Substitutions in a minibinder against an LprI-like domain

A helical tyrosine of the target sat within reach of an aromatic ring, a leucine and an arginine from the starting binder, with acidic residues close by. The target was a lysozyme inhibitor LprI-like N-terminal domain-containing protein from Enterobacterales, and the binder was an 85-residue minibinder. All structures and effects on binding were computed from predicted interfaces, and none was measured.

Target sequence: MPAAYNCLSAQKDASSKKLDTLIAETVKRIKANNVGPFNGKEDSPETAGDVYSRRFLDAQKKWKAYRDELCLSVATELDEDSYDYQPYIDQCQINLNRNHANEIAQMGLPPAN

Starting binder: GLSDREFSSAFYFALRFARRLRKAGHKSISEESIKTVFEKIGLDDLFDEFVSSVDLEEDDDGELTLNLDEFSERMTAFLLALQDQ

Modelled complex:
Amino acid sequence: MPAAYNCLSAQKDASSKKLDTLIAETVKRIKANNVGPFNGKEDSPETAGDVYSRRFLDAQKKWKAYRDELCLSVATELDEDSYDYQPYIDQCQINLNRNHANEIAQMGLPPAN
Amino acid sequence: GLSDREFSSAFYFALRFARRLRKAGHKSISEESIKTVFEKIGLDDLFDEFVSSVDLEEDDDGELTLNLDEFSERMTAFLLALQDQ
């Protein structure tokens, strides 16, 4: 693997780690800021934060599946055995990871105490 | 330095340009075609720096060329270096 393509692969891995760290921090913010019972029902077995964080994490799982399929589709422009096939995928994943991190940031969740 | 958007746009353009040449049966890219790529990505003032960093070889007709796989790799390296500035 050429050095430049290894560098791009490392940037993709770093973007994925950065996104995963943000998702974990966001779960902490969700729980810290939503401590009351779900739907305001005192007998609820879950807090609003419990339900919110579960839905948020499920959405991230579905988004990651979307990212993987979209970037695979983009790579169809190249032959699968070409040296630049994987870099094509990696740059797509970098772009999507960075954009998605911005979407999460725009949710405007206050920091956890 | 190149923004993330400028890098991505230039990266994909260069690789698509190389793909078109490969589909037409070419294994190399001419110096003139490399200049066209730099003009199209808006980096024409950096063309000379790029060609100084690679080993162009004369073909049978005396034209200076670069292997297409090497062009894709070297262009990626060049754009990454610009992004870090």
């Amino acid at each position: 693997m050429p050095a430049a393509y290894n560098c791009l692969s490392a940037q993709k891995d770093a973007s994925s780690k950065k996104l995963d760290t943000l998702i974990a921090e966001t779960v902490k913010r969700i729980k810290a800021n939503n401590v009351g019972p779900f739907n305001g029902k005192e007998d609820s077995p879950e807090t609003a934060g419990d339900v919110y964080s579960r839905r948020f994490l499920d959405a991230q799982k579905k988004w990651k599946a979307y990212r993987d399929e979209l970037c695979l589709s983009v790579a169809t422009e190249l032959d699968e055995d070409s040296y630049d096939y994987q870099p094509y995928i990696d740059q797509c994943q970098i772009n999507l990871n960075r954009n998605h991190a911005n979407e999460i940031a725009q949710m405007g969740l206050p920091p956890a105490n | 330095g190149l923004s993330d958007r400028e890098f991505s746009s230039a990266f994909y353009f260069a690789l698509r340009f190389a793909r078109r040449l490969r589909k037409a049966g070419h294994k190399s890219i001419s110096e003139e075609s490399i200049k066209t790529v730099f003009e199209k990505i808006g980096l024409d003032d950096l063309f000379d720096e790029f060609v100084s960093s690679v080993d162009l070889e004369e073909d049978d007709d005396g034209e200076l060329t670069l292997n297409l796989d090497e062009f894709s790799e070297r262009m990626t390296a060049f754009l990454l270096a610009l992004q870090d500035q």

The tyrosine was target Y88. Binder helix 1 ran past it, from target R98 at one end to target E77, D79 and D84 at the other. Binder helix 4 lay against the target's N-terminal stretch, around A4, Y5 and C7. Every substitution below was made in the binder, starting from the running best.

1. Honestly, the mutant with Y12→F and R19→K looked like an improvement in predicted binding. In helix 1, binder Y12 had hydrogen-bonded to the backbone of target Y88 and C92. Phenylalanine gave up that bonding but nestled against target Y88, Q91 and C92, suggesting that the ring alone suited this spot. Binder K19 kept the arginine's hydrogen bond to the target E77 backbone and its contact with L78, and added a salt bridge to target D79. Binder F11 also reached target Y88. Neither substitution was tried alone, and both were carried forward.

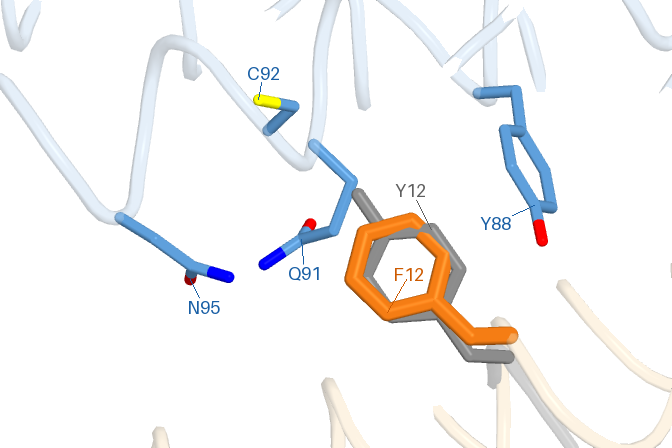
Binder Y12→F beside target Y88, Q91, C92 and N95, with the old side chain gray, the new one orange and target residues blue. The close-ups each come from a single predicted structure, whose polar contacts are dashed; some don't hold up in repeat predictions, and the text doesn't count them.

2. With L15→M, R74→F and L80→M in the binder, affinity was predicted to fall. In helix 1, M15 met target D84 and Y88, as leucine had. In helix 4, position 74 stayed off the target, while M80 kept target A4 and C7 and extended to L8. Binder F7 and T76 both lost touch with target L8, so the methionine appeared to take over a surface that was already covered. This mutant could not show which substitution was responsible, and it was set aside.

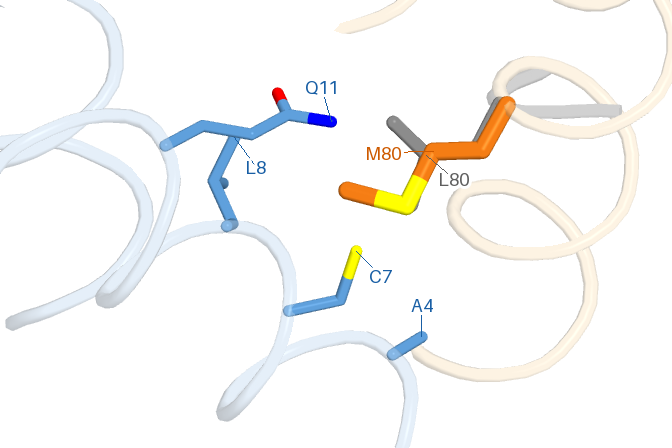
Binder L80→M with target A4, C7, L8 and Q11.

3. The D4→W mutant's affinity was estimated to be lower than that of the running best. Near the start of helix 1, binder D4 had formed a salt bridge with target R98. Tryptophan instead leaned against target N95 and R98, while binder R5 gained a hydrogen bond to target N99 and binder S8 touched target Q91. The added contact apparently did not repay the loss of a negative charge opposite the arginine. Binder D4 was kept.

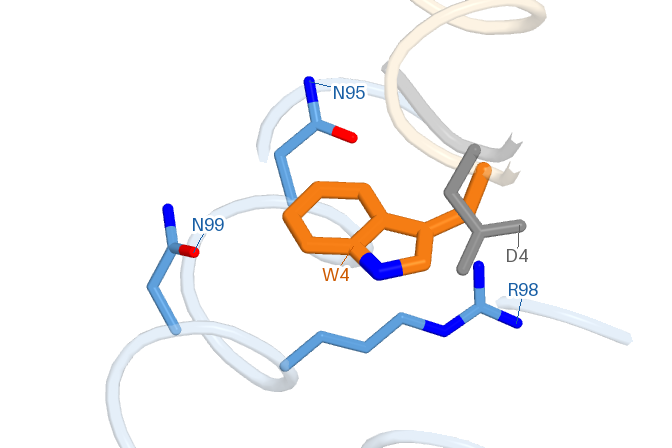
Binder D4→W with target N95, R98 and N99.

4. The computed binding outcome for R74→F alone, set against the running best, was a wash. Neither arginine nor phenylalanine made lasting contact with the target from this helix 4 position, which probably explained why trading a charge for an aromatic ring mattered so little. The running best stood.

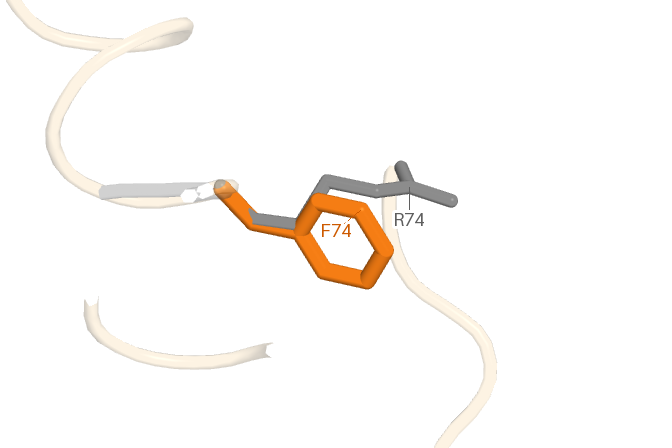
Binder R74→F, with no target residue near enough to draw.

5. The mutant with D60→E and D84→N looked, frankly, no different in predicted binding. Binder D60 lay in a loop and binder D84 in helix 4, and neither position engaged the target before or after. Lengthening one acid and neutralizing the other were mild changes away from the interface, and neither was retained.

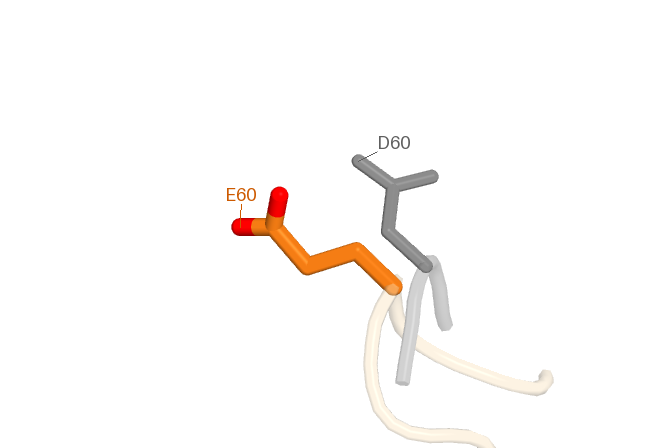
Binder D60→E, with no target residue within drawing range.

6. With L80→M alone in the binder, affinity was expected to hold steady. The longer, flexible side chain again added target L8 to its contacts with A4 and C7, and binder S72 gained a hydrogen bond to target D84. In exchange, binder F7 and T76 left target L8, and a backbone hydrogen bond between binder E73 and target Y5 disappeared. Gains and losses seemed to cancel, and leucine stayed.

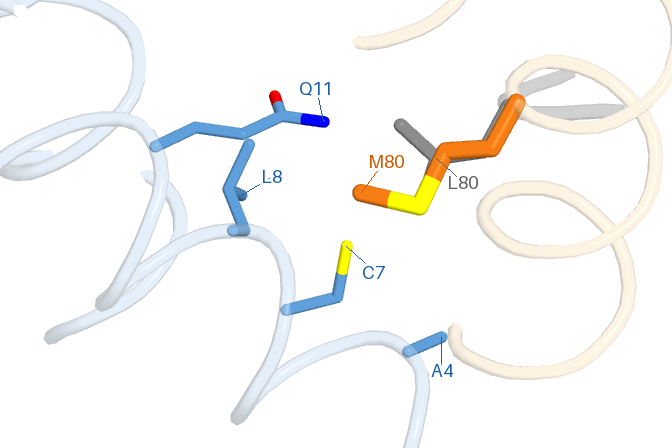
Binder L80→M beside target A4, C7, L8 and Q11.

7. Affinity for the mutant carrying L15→M, D69→N and D84→N was estimated to be below that of the running best. Binder M15 still lay against target D84 and Y88. In helix 4, binder D69 had only grazed target Y5 and Y83, whereas asparagine settled against Y83; binder N84 remained out of contact. Binder R16 lost its packing with target E77, and binder E73 its backbone hydrogen bond with target Y5. Since mutant 2 also carried L15→M, a poorer fit of unbranched methionine was a reasonable suspicion, although that substitution was never isolated. Nothing was carried forward.

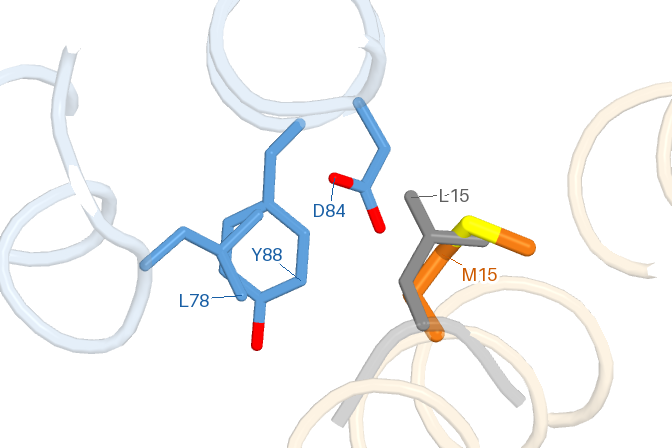
Binder L15→M with target L78, D84 and Y88.

8. Compared with the running best, the predicted binding outcome for A14→V was a gain. Neither residue at this helix 1 position held any contact with the target, so the effect was presumably indirect. Binder S8, L15 and R16 gained packing against target Q91, L78 and Y88, respectively. Meanwhile binder F11 left target Y88, binder R16 lost its salt bridge to target E77, and binder E73 lost its backbone hydrogen bond with target Y5. The bulkier valine may have adjusted how helix 1 sat, though these mixed changes did not settle the cause. V14 joined the running best.

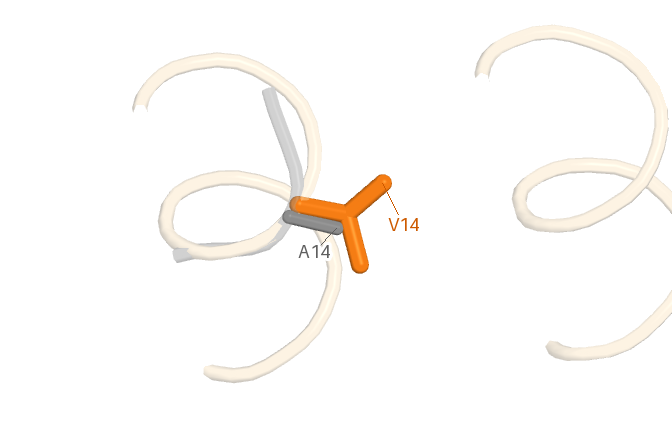
Binder A14→V, with no target residue close enough to show.

9. The K19→Y mutant honestly looked like a large step backward in modelled binding. Binder K19 had donated a hydrogen bond to the backbone of target E77 while resting against L78. Tyrosine kept target L78 but touched and hydrogen-bonded to target D79 instead. Binder L15 and R16 lost their packing against target L78 and Y88, although R16 regained its salt bridge to target E77. This acidic stretch of the target probably preferred a flexible, positive side chain, which both lysine and the original arginine supplied. Lysine was kept.

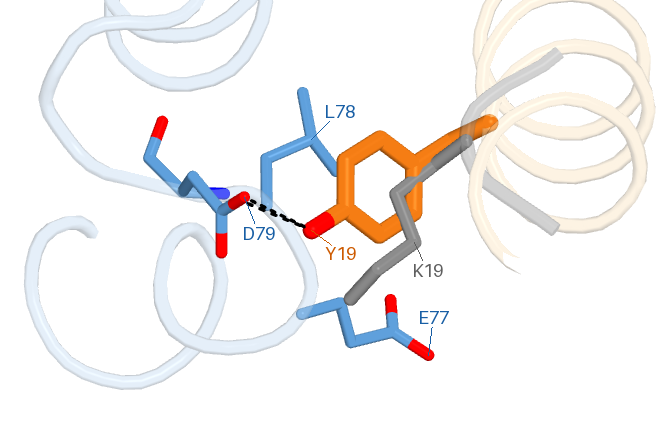
Binder K19→Y with target E77, L78 and D79.

10. With F7→L in the binder, affinity was predicted to fall steeply. From helix 1, binder F7 had spanned target L8 and Q91. The mutant could not be placed reliably on the target, so there were no new contacts to read. Leucine is hydrophobic too, which suggested that the position needed the reach or flat face of the ring. Phenylalanine remained.

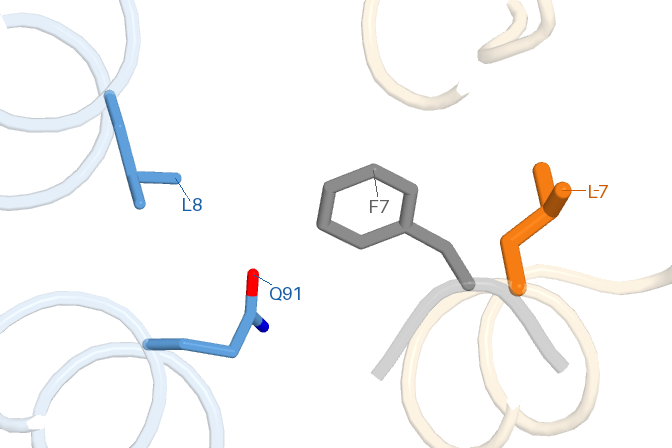
Binder F7→L with target L8 and Q91.

11. The mutant combining F17→T and L80→M had an estimated affinity close to that of the running best. Binder position 17, in helix 1, had no persistent partner on the target as either residue. Binder M80 once more reached target L8 as binder F7 withdrew from it, and binder L15 and R16 lost packing against target L78 and E77, respectively. This resembled the even trade in mutant 6, and neither substitution was adopted.

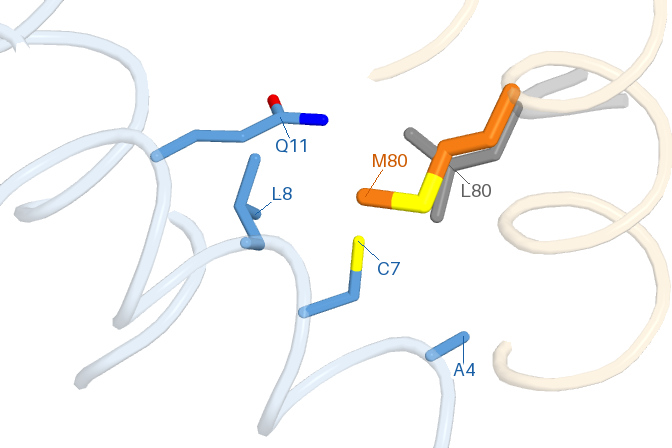
Binder L80→M near target A4, C7, L8 and Q11.

12. For L80→Y, the computed binding outcome relative to the running best was a loss. Leucine had covered target A4 and C7. Tyrosine kept C7 but left A4 for target Q11, to which it hydrogen-bonded. Binder E73 gained a hydrogen bond to the target A4 backbone, and binder F7 lost target L8. That last contact had also gone with methionine at no overall cost, so the likelier problem was a rigid, polar-tipped ring on a small nonpolar patch. The substitution was dropped.

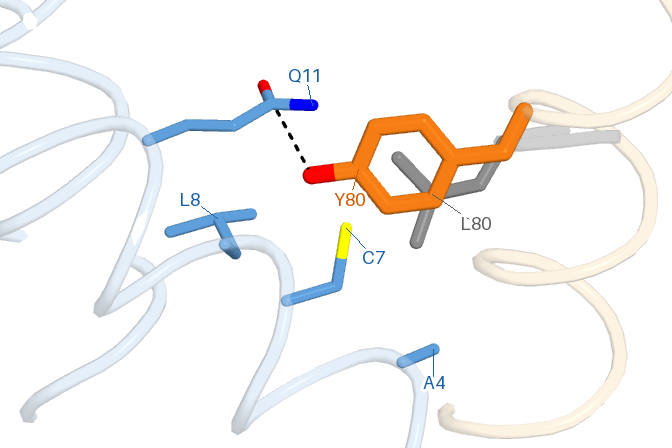
Binder L80→Y with target A4, C7, L8 and Q11.

13. In all honesty, the mutant with D4→E, L15→N and R16→A looked like a major setback for predicted binding. It gave no trustworthy arrangement of the complex. In the running best, binder D4 had paired with target R98, binder L15 had fitted among target L78, D84 and Y88, and binder R16 had lain along target E77 and Y88, hydrogen-bonding to the tyrosine. Glutamate preserved the charge, so a polar residue at 15 and a truncated one at 16 seemed the harsher changes, but their effects could not be separated. All were discarded.

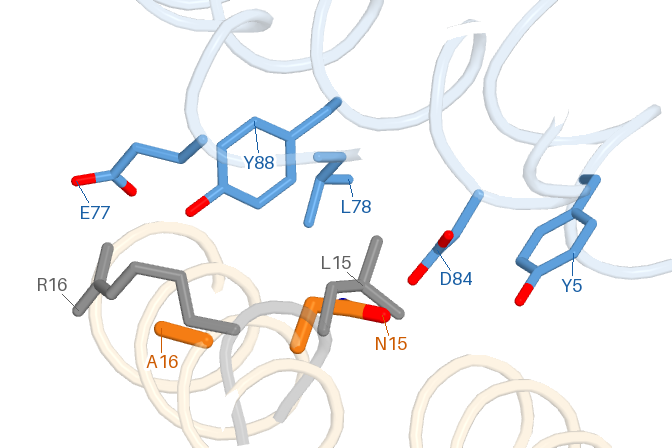
Binder L15→N and R16→A with target Y5, E77, L78, D84 and Y88.

14. With D69→N, R74→F and L80→M in the binder, affinity was predicted to rise. All three lay in helix 4. Binder N69 rested against target Y83, where aspartate had made no lasting contact, and binder F74 stayed clear of the target. Binder M80 again took over target L8 from binder F7. Hydrogen bonds formed from binder S72 to target Y5 and from binder E73 to the target A4 backbone, and binder F11 returned to target Y88. A neutral amide may have sat more comfortably than a carboxylate against the tyrosine ring. However, D69→N was never tried alone and had also appeared in mutant 7, so the gain could be assigned only to the combination. All three were carried forward.

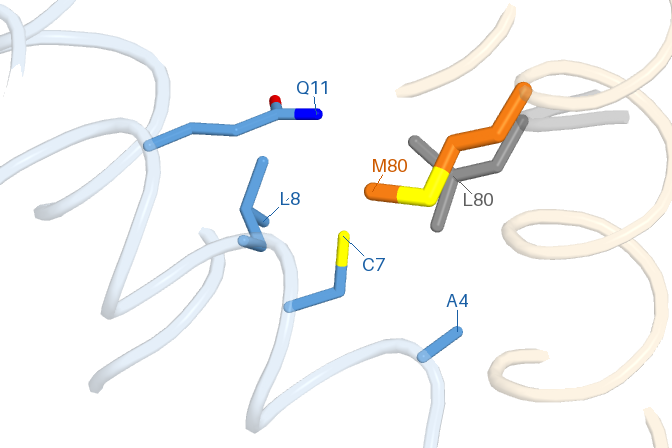
Binder L80→M alongside target A4, C7, L8 and Q11.

15. The T76→L mutant's affinity was estimated to be weaker than that of the running best. In helix 4, binder T76 had touched target A4 and Y5, and leucine added target L8. Binder F11, however, moved from target P87 and Y88 to Y5, and binder R16 exchanged its packing against target Y88 for a salt bridge with target E77. The larger side chain may have crowded the space between the two binder helices and disturbed helix 1. Threonine was retained.

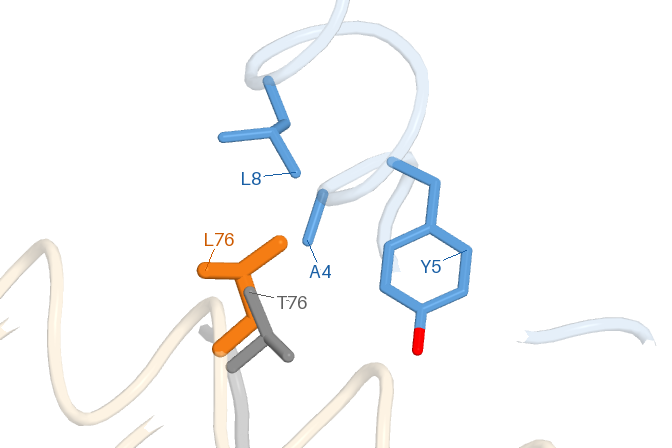
Binder T76→L with target A4, Y5 and L8.

16. Against the running best, the predicted binding outcome for F7→I, R16→M and N69→E was a heavy loss. The mutant's placement was too uncertain for its contacts to be read. Isoleucine removed the ring that had met target Q91, methionine could not reproduce arginine's hydrogen bond to target Y88, and glutamate put a negative charge back near target Y83. The result echoed the loss of the ring in mutant 10, but any of the three could have contributed. None was kept.

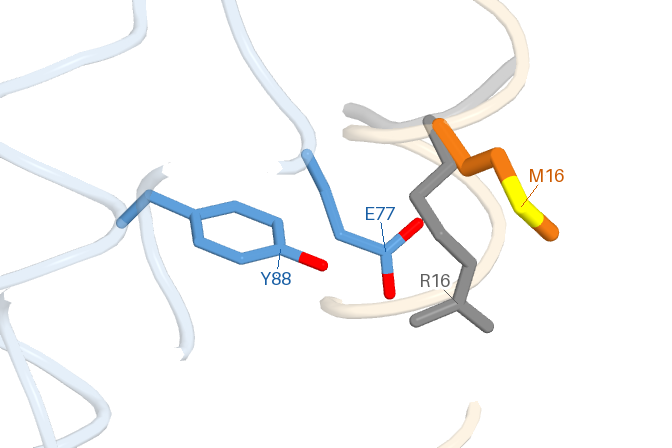
Binder R16→M with target E77 and Y88, the mutant laid onto the earlier design's pose.

17. The mutant with L15→V and R22→M looked, frankly, like a long step backward in computed binding. In helix 1, valine still met target D84 and Y88 and also touched L78, but M22 made no replacement for the salt bridge between binder R22 and target D84. Binder S72 lost its hydrogen bonds to target Y5 and D84 as well. Binder R16 again traded packing against target Y88 for a salt bridge with E77. Leaving target D84 without these polar partners was a plausible cause, although the valine could not be cleared. The running best was unchanged.

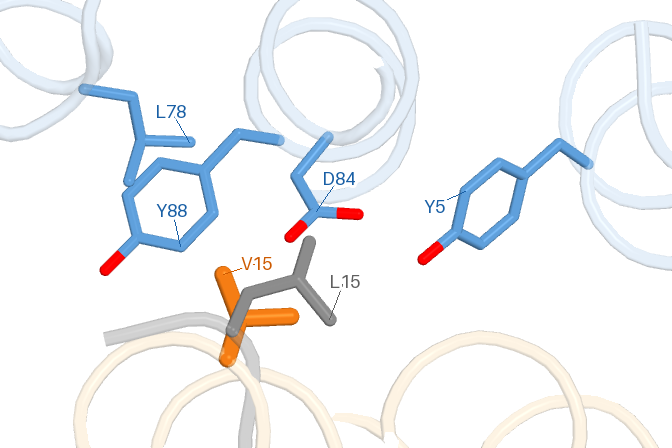
Binder L15→V with target Y5, L78, D84 and Y88.

The best design overall was mutant 14, which carried Y12→F, A14→V, R19→K, D69→N, R74→F and L80→M. Its interface was modelled with confidence, and its predicted binding was far better than that of the starting binder.

Final binder: GLSDREFSSAFFFVLRFAKRLRKAGHKSISEESIKTVFEKIGLDDLFDEFVSSVDLEEDDDGELTLNLNEFSEFMTAFLMALQDQ

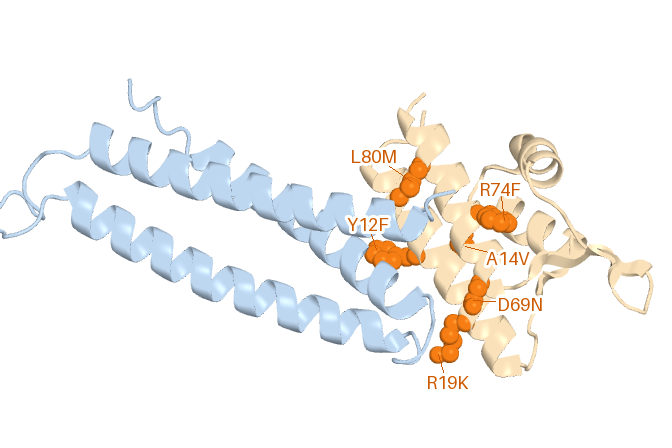
The whole final complex, with the target pale blue, the binder pale orange and side chains that differ from the start as orange spheres.

On helix 1, the predictions favored a hydrophobic face around target Y88 and Q91, made of phenylalanines at binder positions 7, 11 and 12 and leucine at 15, with valine at 14 helping indirectly. Polar partners bordered that face: binder D4 for target R98, binder S8 for target N95, binder R16 for target Y88, binder K19 for the target E77 backbone, and binder R22 for target D84.

On helix 4, they favored a compact threonine at 76 and leucine or methionine at 80, against the target's N-terminal helix. The best combination also placed a neutral asparagine at 69 against target Y83, with binder S72 and E73 supplying hydrogen bonds around target Y5.

The predictions went against an aliphatic residue at binder position 7, large rings at 4, 19 or 80, and leucine at 76. Every mutant that replaced binder L15, R16 or R22 also fared worse, though always with other substitutions present. New contacts alone were a poor guide, since predicted binding often fell when they came at the expense of an existing charge pair or of the packing around target Y88.